# Fitting a Two-Helix Minibinder to an SRPBCC Protein

How do you cover an oily surface that has charges scattered around it? This site on a bacterial SRPBCC family protein mixes aromatic rings and leucines with lysine, arginine and glutamate. A binder has to shield the nonpolar groups from water while leaving the charged ones solvated or paired.

Target sequence: MDDGFAHITSVHSSCMPEKAFARLSDLSQLTDWNFNLKEIQMMGENLARGVLKLNGESILIRLSMDQEMRILHFHLGNSMDSLIPRIMIRVLSHSFQGESTTGCVITMIAWKVAGMDEERWRGLKAAHEYEILQIKAILESKEC

Starting minibinder, 71 residues long: GMTVAEVLDVYQRKGEALHKFYEAELARVAADPEGSEESVRRVMSAFIDDLEALVREKRAALEEAVREARQ

All the structures and binding effects described here are computed predictions, not measurements. Each round mutates the working design, meaning the best one so far.

## Round 1: Positions 19 and 23

Here's the takeaway for histidine 19 to serine with glutamate 23 to lysine: predicted binding deteriorates sharply. The binder's His19 hydrogen bonds to the backbone of target Phe35 and rests against Phe35, Lys53 and Leu54, while its Glu23 only grazes the target. The variant cannot be placed reliably, so its contacts offer no explanation. Neither mutation is kept.

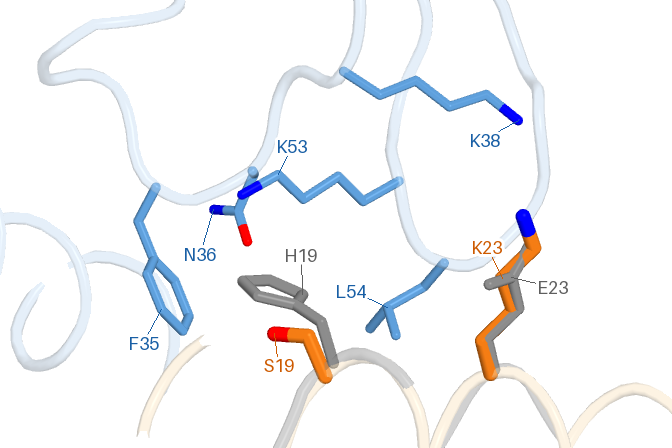
Histidine 19 to serine and glutamate 23 to lysine, overlaid on the earlier pose, with old side chains gray, new ones orange, and target Phe35, Asn36, Lys38, Lys53 and Leu54 blue. Only one of the repeated predictions is pictured each time, with dashes for its possible hydrogen bonds; the discussion ignores those that don't recur across predictions.

## Round 2: Position 16

The glutamate 16 to aspartate variant is predicted to bind the target better. Glu16 has no steady partner, and the shorter Asp16 just brushes target Lys53. Charge attraction may help, though so faint a contact explains little. Asp16 joins the working design.

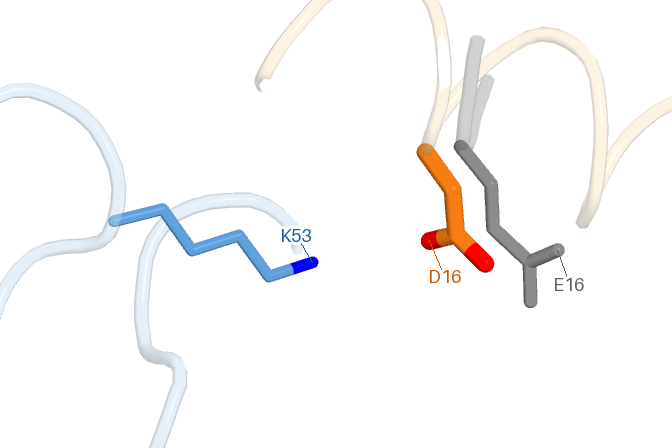
Glutamate 16 to aspartate, with target Lys53.

## Round 3: Positions 49 and 62

Change: aspartate 49 to glutamate and leucine 62 to methionine. Expected effect on the binder's hold: tighter. Position 49 gives up its salt bridge to target Arg122, while flexible Met62 keeps leucine's contact with target Leu133 and also reaches Ala137. The binder's first helix gains packing against target Gln134, Ala137 and Ile138 but loses some against Leu54. Broader packing may outweigh the lost bridge, and both mutations carry forward.

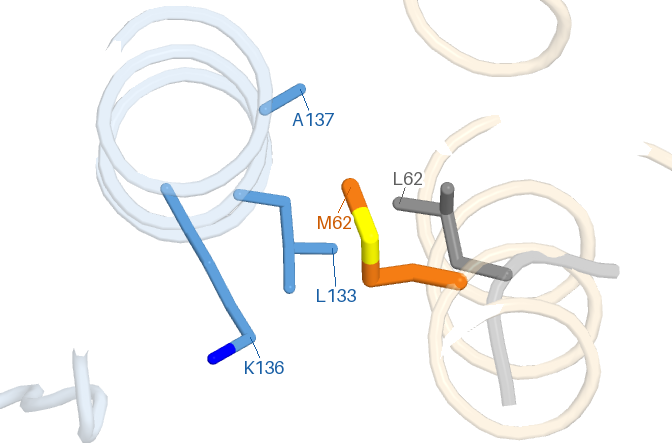
Leucine 62 to methionine, with target Leu133, Lys136 and Ala137.

## Round 4: Positions 19 and 66

For histidine 19 to serine with valine 66 to glutamate, the takeaway is much weaker predicted binding. Little Ser19 loses histidine's hydrogen bond and packing at target Phe35, and the first helix's recent packing gains disappear. Glu66 forms a salt bridge with target Lys136, which valine only skims, but apparently this cannot compensate. The pair is dropped.

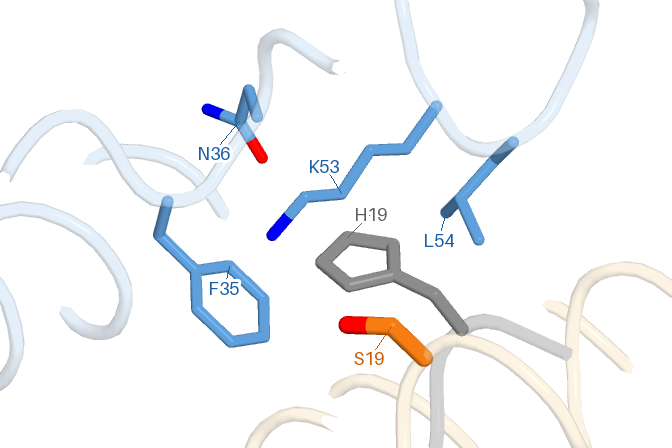
Histidine 19 to serine, with target Phe35, Lys53 and Leu54.

## Round 5: Positions 4 and 58

Valine 4 to isoleucine with lysine 58 to tyrosine is expected to leave the binder better able to bind. The larger Ile4 extends from target Ala137 to Glu140. Like lysine, Tyr58 lies against target Tyr130 and Leu133 and hydrogen bonds to Gln134, but it trades a bond to Tyr130's backbone for packing on Gln134. The pair plausibly covers this target helix more fully, and both are kept.

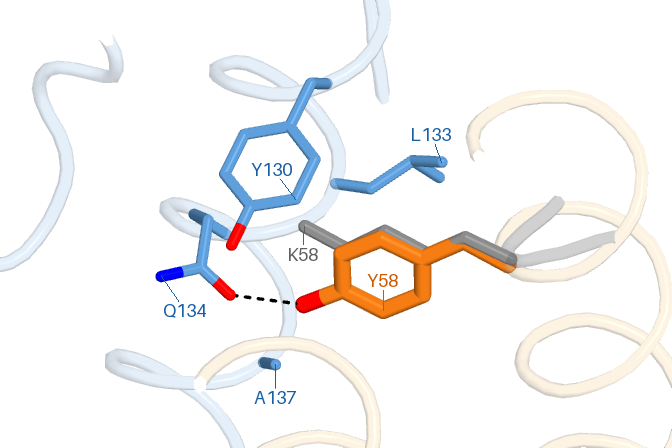
Lysine 58 to tyrosine, with target Tyr130, Leu133 and Gln134.

## Round 6: Positions 5 and 19

Change: alanine 5 to threonine and histidine 19 to glutamate. Modelled hold: far looser. Thr5 loses alanine's faint touch on target Ser141. Glu19 gains a salt bridge to target Lys53 but loses histidine's hydrogen bond to Phe35 and packing on Leu54. A charge against Phe35's oily ring may be costly, though that mutation is not tested alone. Both are discarded.

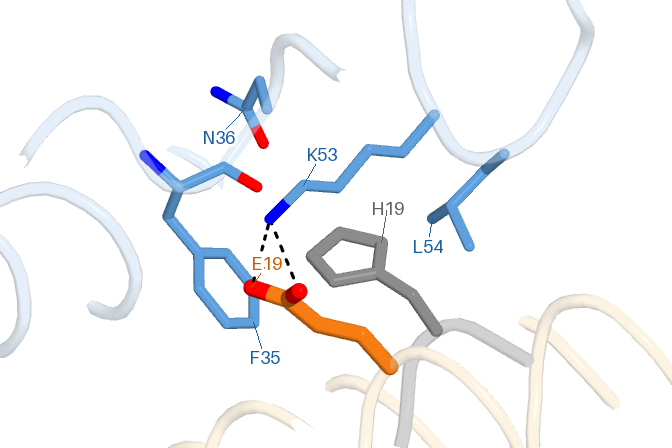
Histidine 19 to glutamate, with target Phe35, Lys53 and Leu54.

## Round 7: Positions 23 and 28

Here's the takeaway for glutamate 23 to lysine with arginine 28 to alanine: predicted binding holds steady. Glu23 leans on target Leu54, whereas Lys23 sits near the like-charged target Lys38, apparently at little cost. Position 28 has no lasting contact either way. The working design stays.

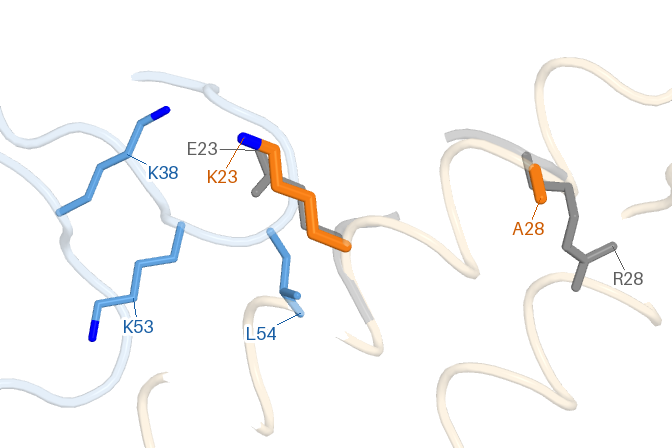
Glutamate 23 to lysine and arginine 28 to alanine, with target Lys38, Lys53 and Leu54.

## Round 8: Position 44

The methionine 44 to isoleucine variant is predicted to bind about as well. The side chain's packing moves from target Leu54 to Glu119, seemingly an even trade. Met44 remains.

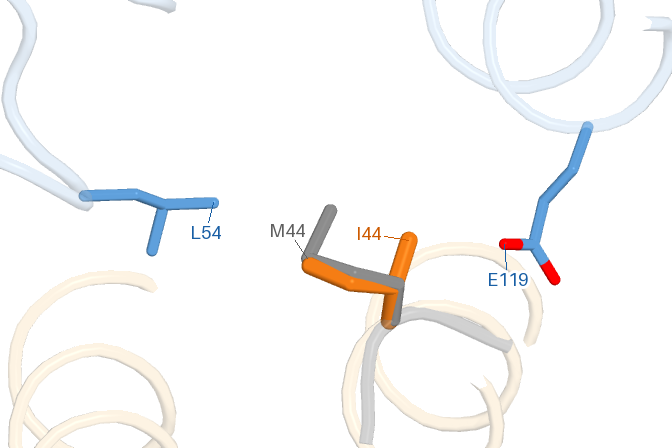
Methionine 44 to isoleucine, with target Leu54 and Glu119.

## Round 9: Position 19

Change: histidine 19 to serine, alone. Computed hold: neither tighter nor looser. Serine again loses the hydrogen bond and scarcely reaches target Phe35, Lys53 and Leu54, so the contacts do not explain this tolerance. The losses in rounds 1 and 4 may depend on the partner mutations or the earlier working designs. His19 stays.

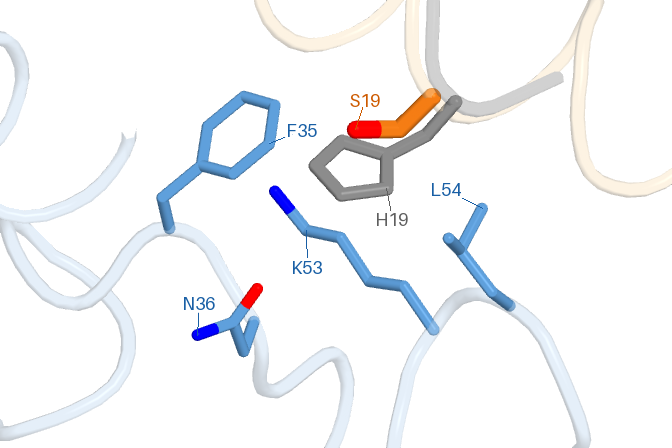
Histidine 19 to serine, with target Phe35, Lys53 and Leu54.

## Round 10: Positions 4 and 62

With isoleucine 4 to histidine and methionine 62 to leucine, predicted binding holds steady. His4 keeps contact with target Glu140 and exchanges Ala137 for Ser141. Leu62 covers target Leu133, Lys136 and Ala137 just as methionine now does, suggesting that either nonpolar chain fits. Neither mutation is adopted.

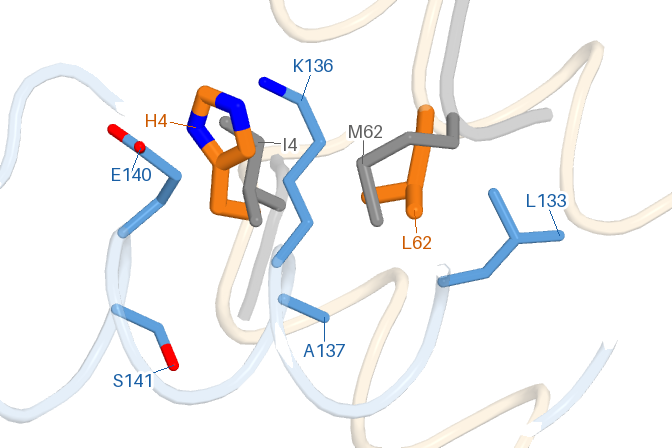
Isoleucine 4 to histidine and methionine 62 to leucine, with target Leu133, Lys136, Ala137, Glu140 and Ser141.

## Round 11: Positions 52 and 58

Glutamate 52 to aspartate with tyrosine 58 to histidine is expected to leave the binder about as able to bind. The shorter Asp52 loses the packing and salt bridge with target Arg122. His58 preserves packing on target Tyr130 and Leu133 and a hydrogen bond to Gln134, so a smaller ring may suffice. The working design is unchanged.

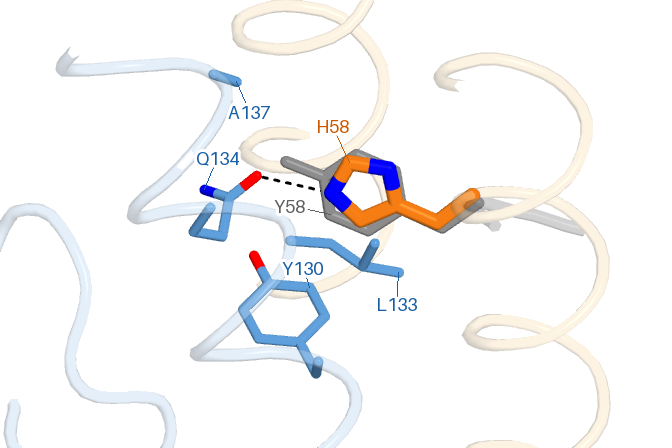
Tyrosine 58 to histidine, with target Tyr130, Leu133 and Gln134.

## Round 12: Positions 16 and 23

Change: aspartate 16 to glutamate and glutamate 23 to alanine. Predicted hold: about the same. Asp16 by now forms a salt bridge with target Lys53, which Glu16 loses, while Ala23 still meets target Leu54. A new hydrogen bond from binder Ser45 to target Glu119 may offset the loss. Neither mutation is kept.

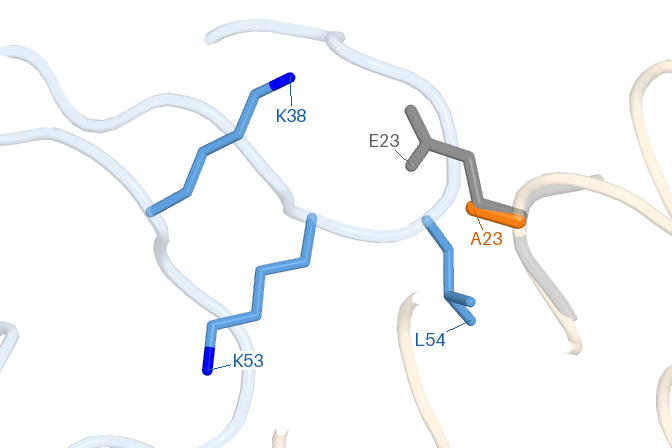
Glutamate 23 to alanine, with target Lys38, Lys53 and Leu54.

## Round 13: Positions 26 and 49

The takeaway for leucine 26 to isoleucine with glutamate 49 to alanine is little change in computed binding. Ile26 takes over leucine's nonpolar contact with target Leu54, and position 49 only skims target Arg122 either way. The working design stands.

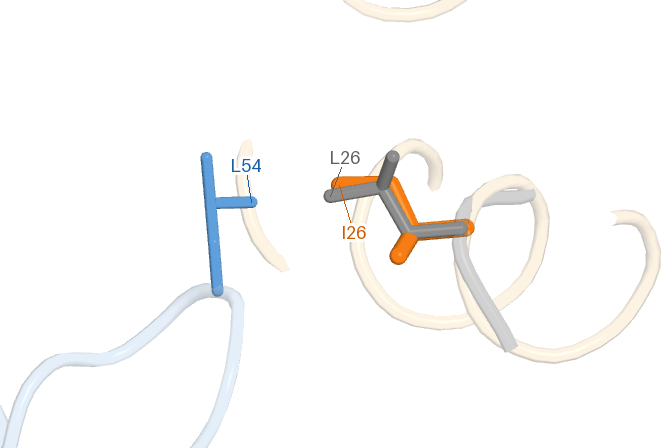
Leucine 26 to isoleucine, with target Leu54.

## Round 14: Positions 16 and 22

Aspartate 16 to glutamate with tyrosine 22 to leucine is predicted to leave the binder far less able to bind. The bridge to target Lys53 and tyrosine's light touch on target Leu54 both vanish, and the binder sits differently. Since round 12 tolerates Glu16, suspicion falls on losing Tyr22, whose ring may support the binder's shape, but neither change is isolated here. Both are dropped.

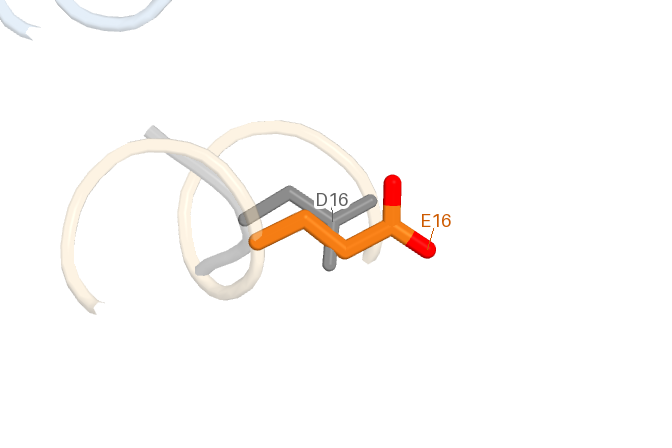
Aspartate 16 to glutamate, with the old binder overlaid on the new pose and no target residue near enough to draw.

## Round 15: Position 49

Change: glutamate 49 to aspartate. Expected hold: essentially unchanged. Aspartate restores the salt bridge to target Arg122, which glutamate hardly reaches. Competition from water may make this charge pair worth little. Glu49 stays.

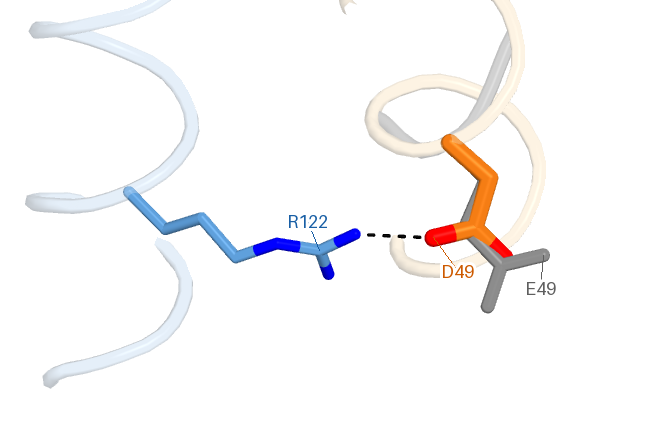
Glutamate 49 to aspartate, with target Arg122.

## Round 16: Positions 41 and 52

For arginine 41 to methionine with glutamate 52 to glutamine, modelled binding holds steady. Position 41 only grazes target Glu119 in either form. Neutral Gln52 loses the salt bridge and packing with target Arg122, again suggesting that they are dispensable. Neither mutation carries forward.

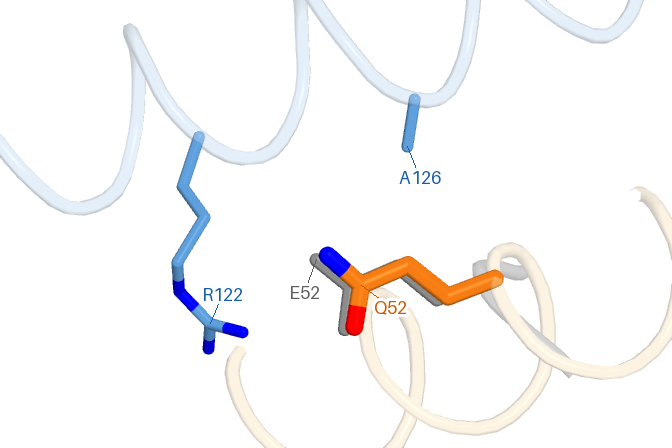
Glutamate 52 to glutamine, with target Arg122 and Ala126.

## Round 17: Positions 54 and 58

Mutating the binder's leucine 54 to alanine and tyrosine 58 to isoleucine is expected to leave it much less able to bind. Ala54 loses leucine's contact with target Tyr130. Ile58 gives up target Tyr130 and Gln134 and merely brushes Leu133. Uncovering Tyr130 probably hurts, though each mutation's share is unknown. Both are discarded.

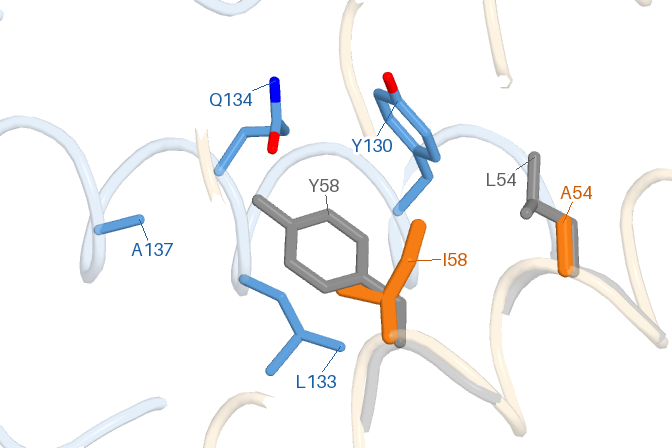
Leucine 54 to alanine and tyrosine 58 to isoleucine, with target Tyr130, Leu133 and Gln134.

## Round 18: Positions 49 and 58

Change: glutamate 49 to aspartate and tyrosine 58 to phenylalanine. Predicted hold: about the same. Asp49 again pairs with target Arg122. Phe58 cannot hydrogen bond to target Gln134 but still lies against it, Tyr130 and Leu133, suggesting that packing matters more than the hydroxyl. Neither mutation is kept.

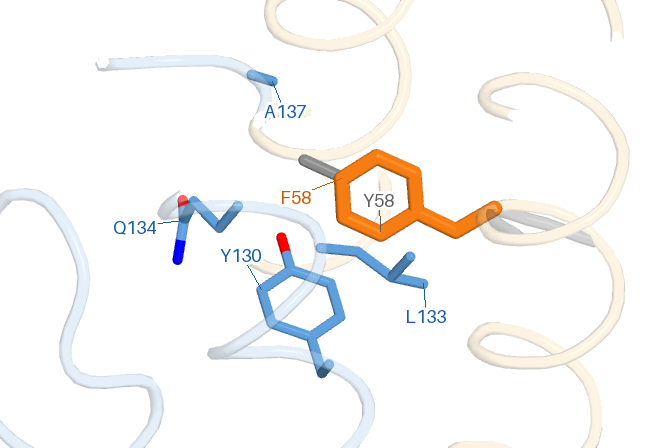
Tyrosine 58 to phenylalanine, with target Tyr130, Leu133 and Gln134.

## What this target wants

The best design comes from round 5 and is predicted to bind far better than the start, with a confidently modelled interface. It carries Ile4, Asp16, Glu49, Tyr58 and Met62.

Final sequence: GMTIAEVLDVYQRKGDALHKFYEAELARVAADPEGSEESVRRVMSAFIEDLEALVREYRAAMEEAVREARQ

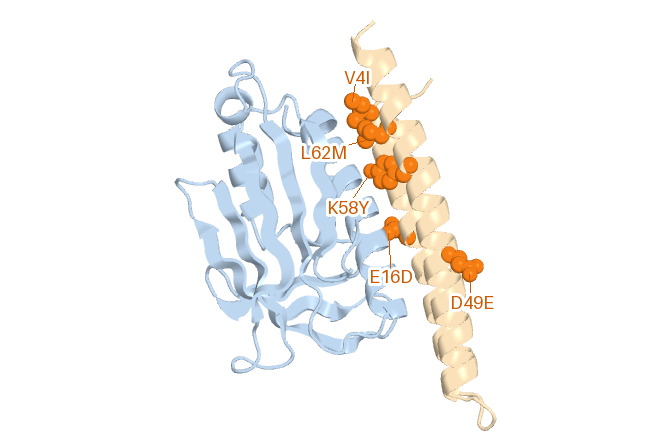
The final complex, with the target pale blue, the binder pale orange and side chains that differ from the start as orange spheres.

The predictions favor broad packing along the target helix from Tyr130 to Glu140. The binder supplies this through nonpolar Ile4, Leu8, Leu54 and Met62, plus a ring at position 58, where tyrosine, phenylalanine and histidine all appear to serve. Histidine at 4 with leucine at 62 is also tolerated. At the target's loops, binder His19, Leu26, Met44, Phe47 and Leu51 cover the oily patch formed by target Phe35 and Leu54.

Charge pairs look less decisive. Binder Asp16 near target Lys53 is favored early on, but salt bridges to target Arg122 come and go with little predicted effect.

The predictions argue against stripping binder Leu54 and Tyr58 together, and for caution in replacing Tyr22. His19 is also the safer choice: serine alone is tolerated in the best design, but every paired mutation tried there sharply weakens predicted binding.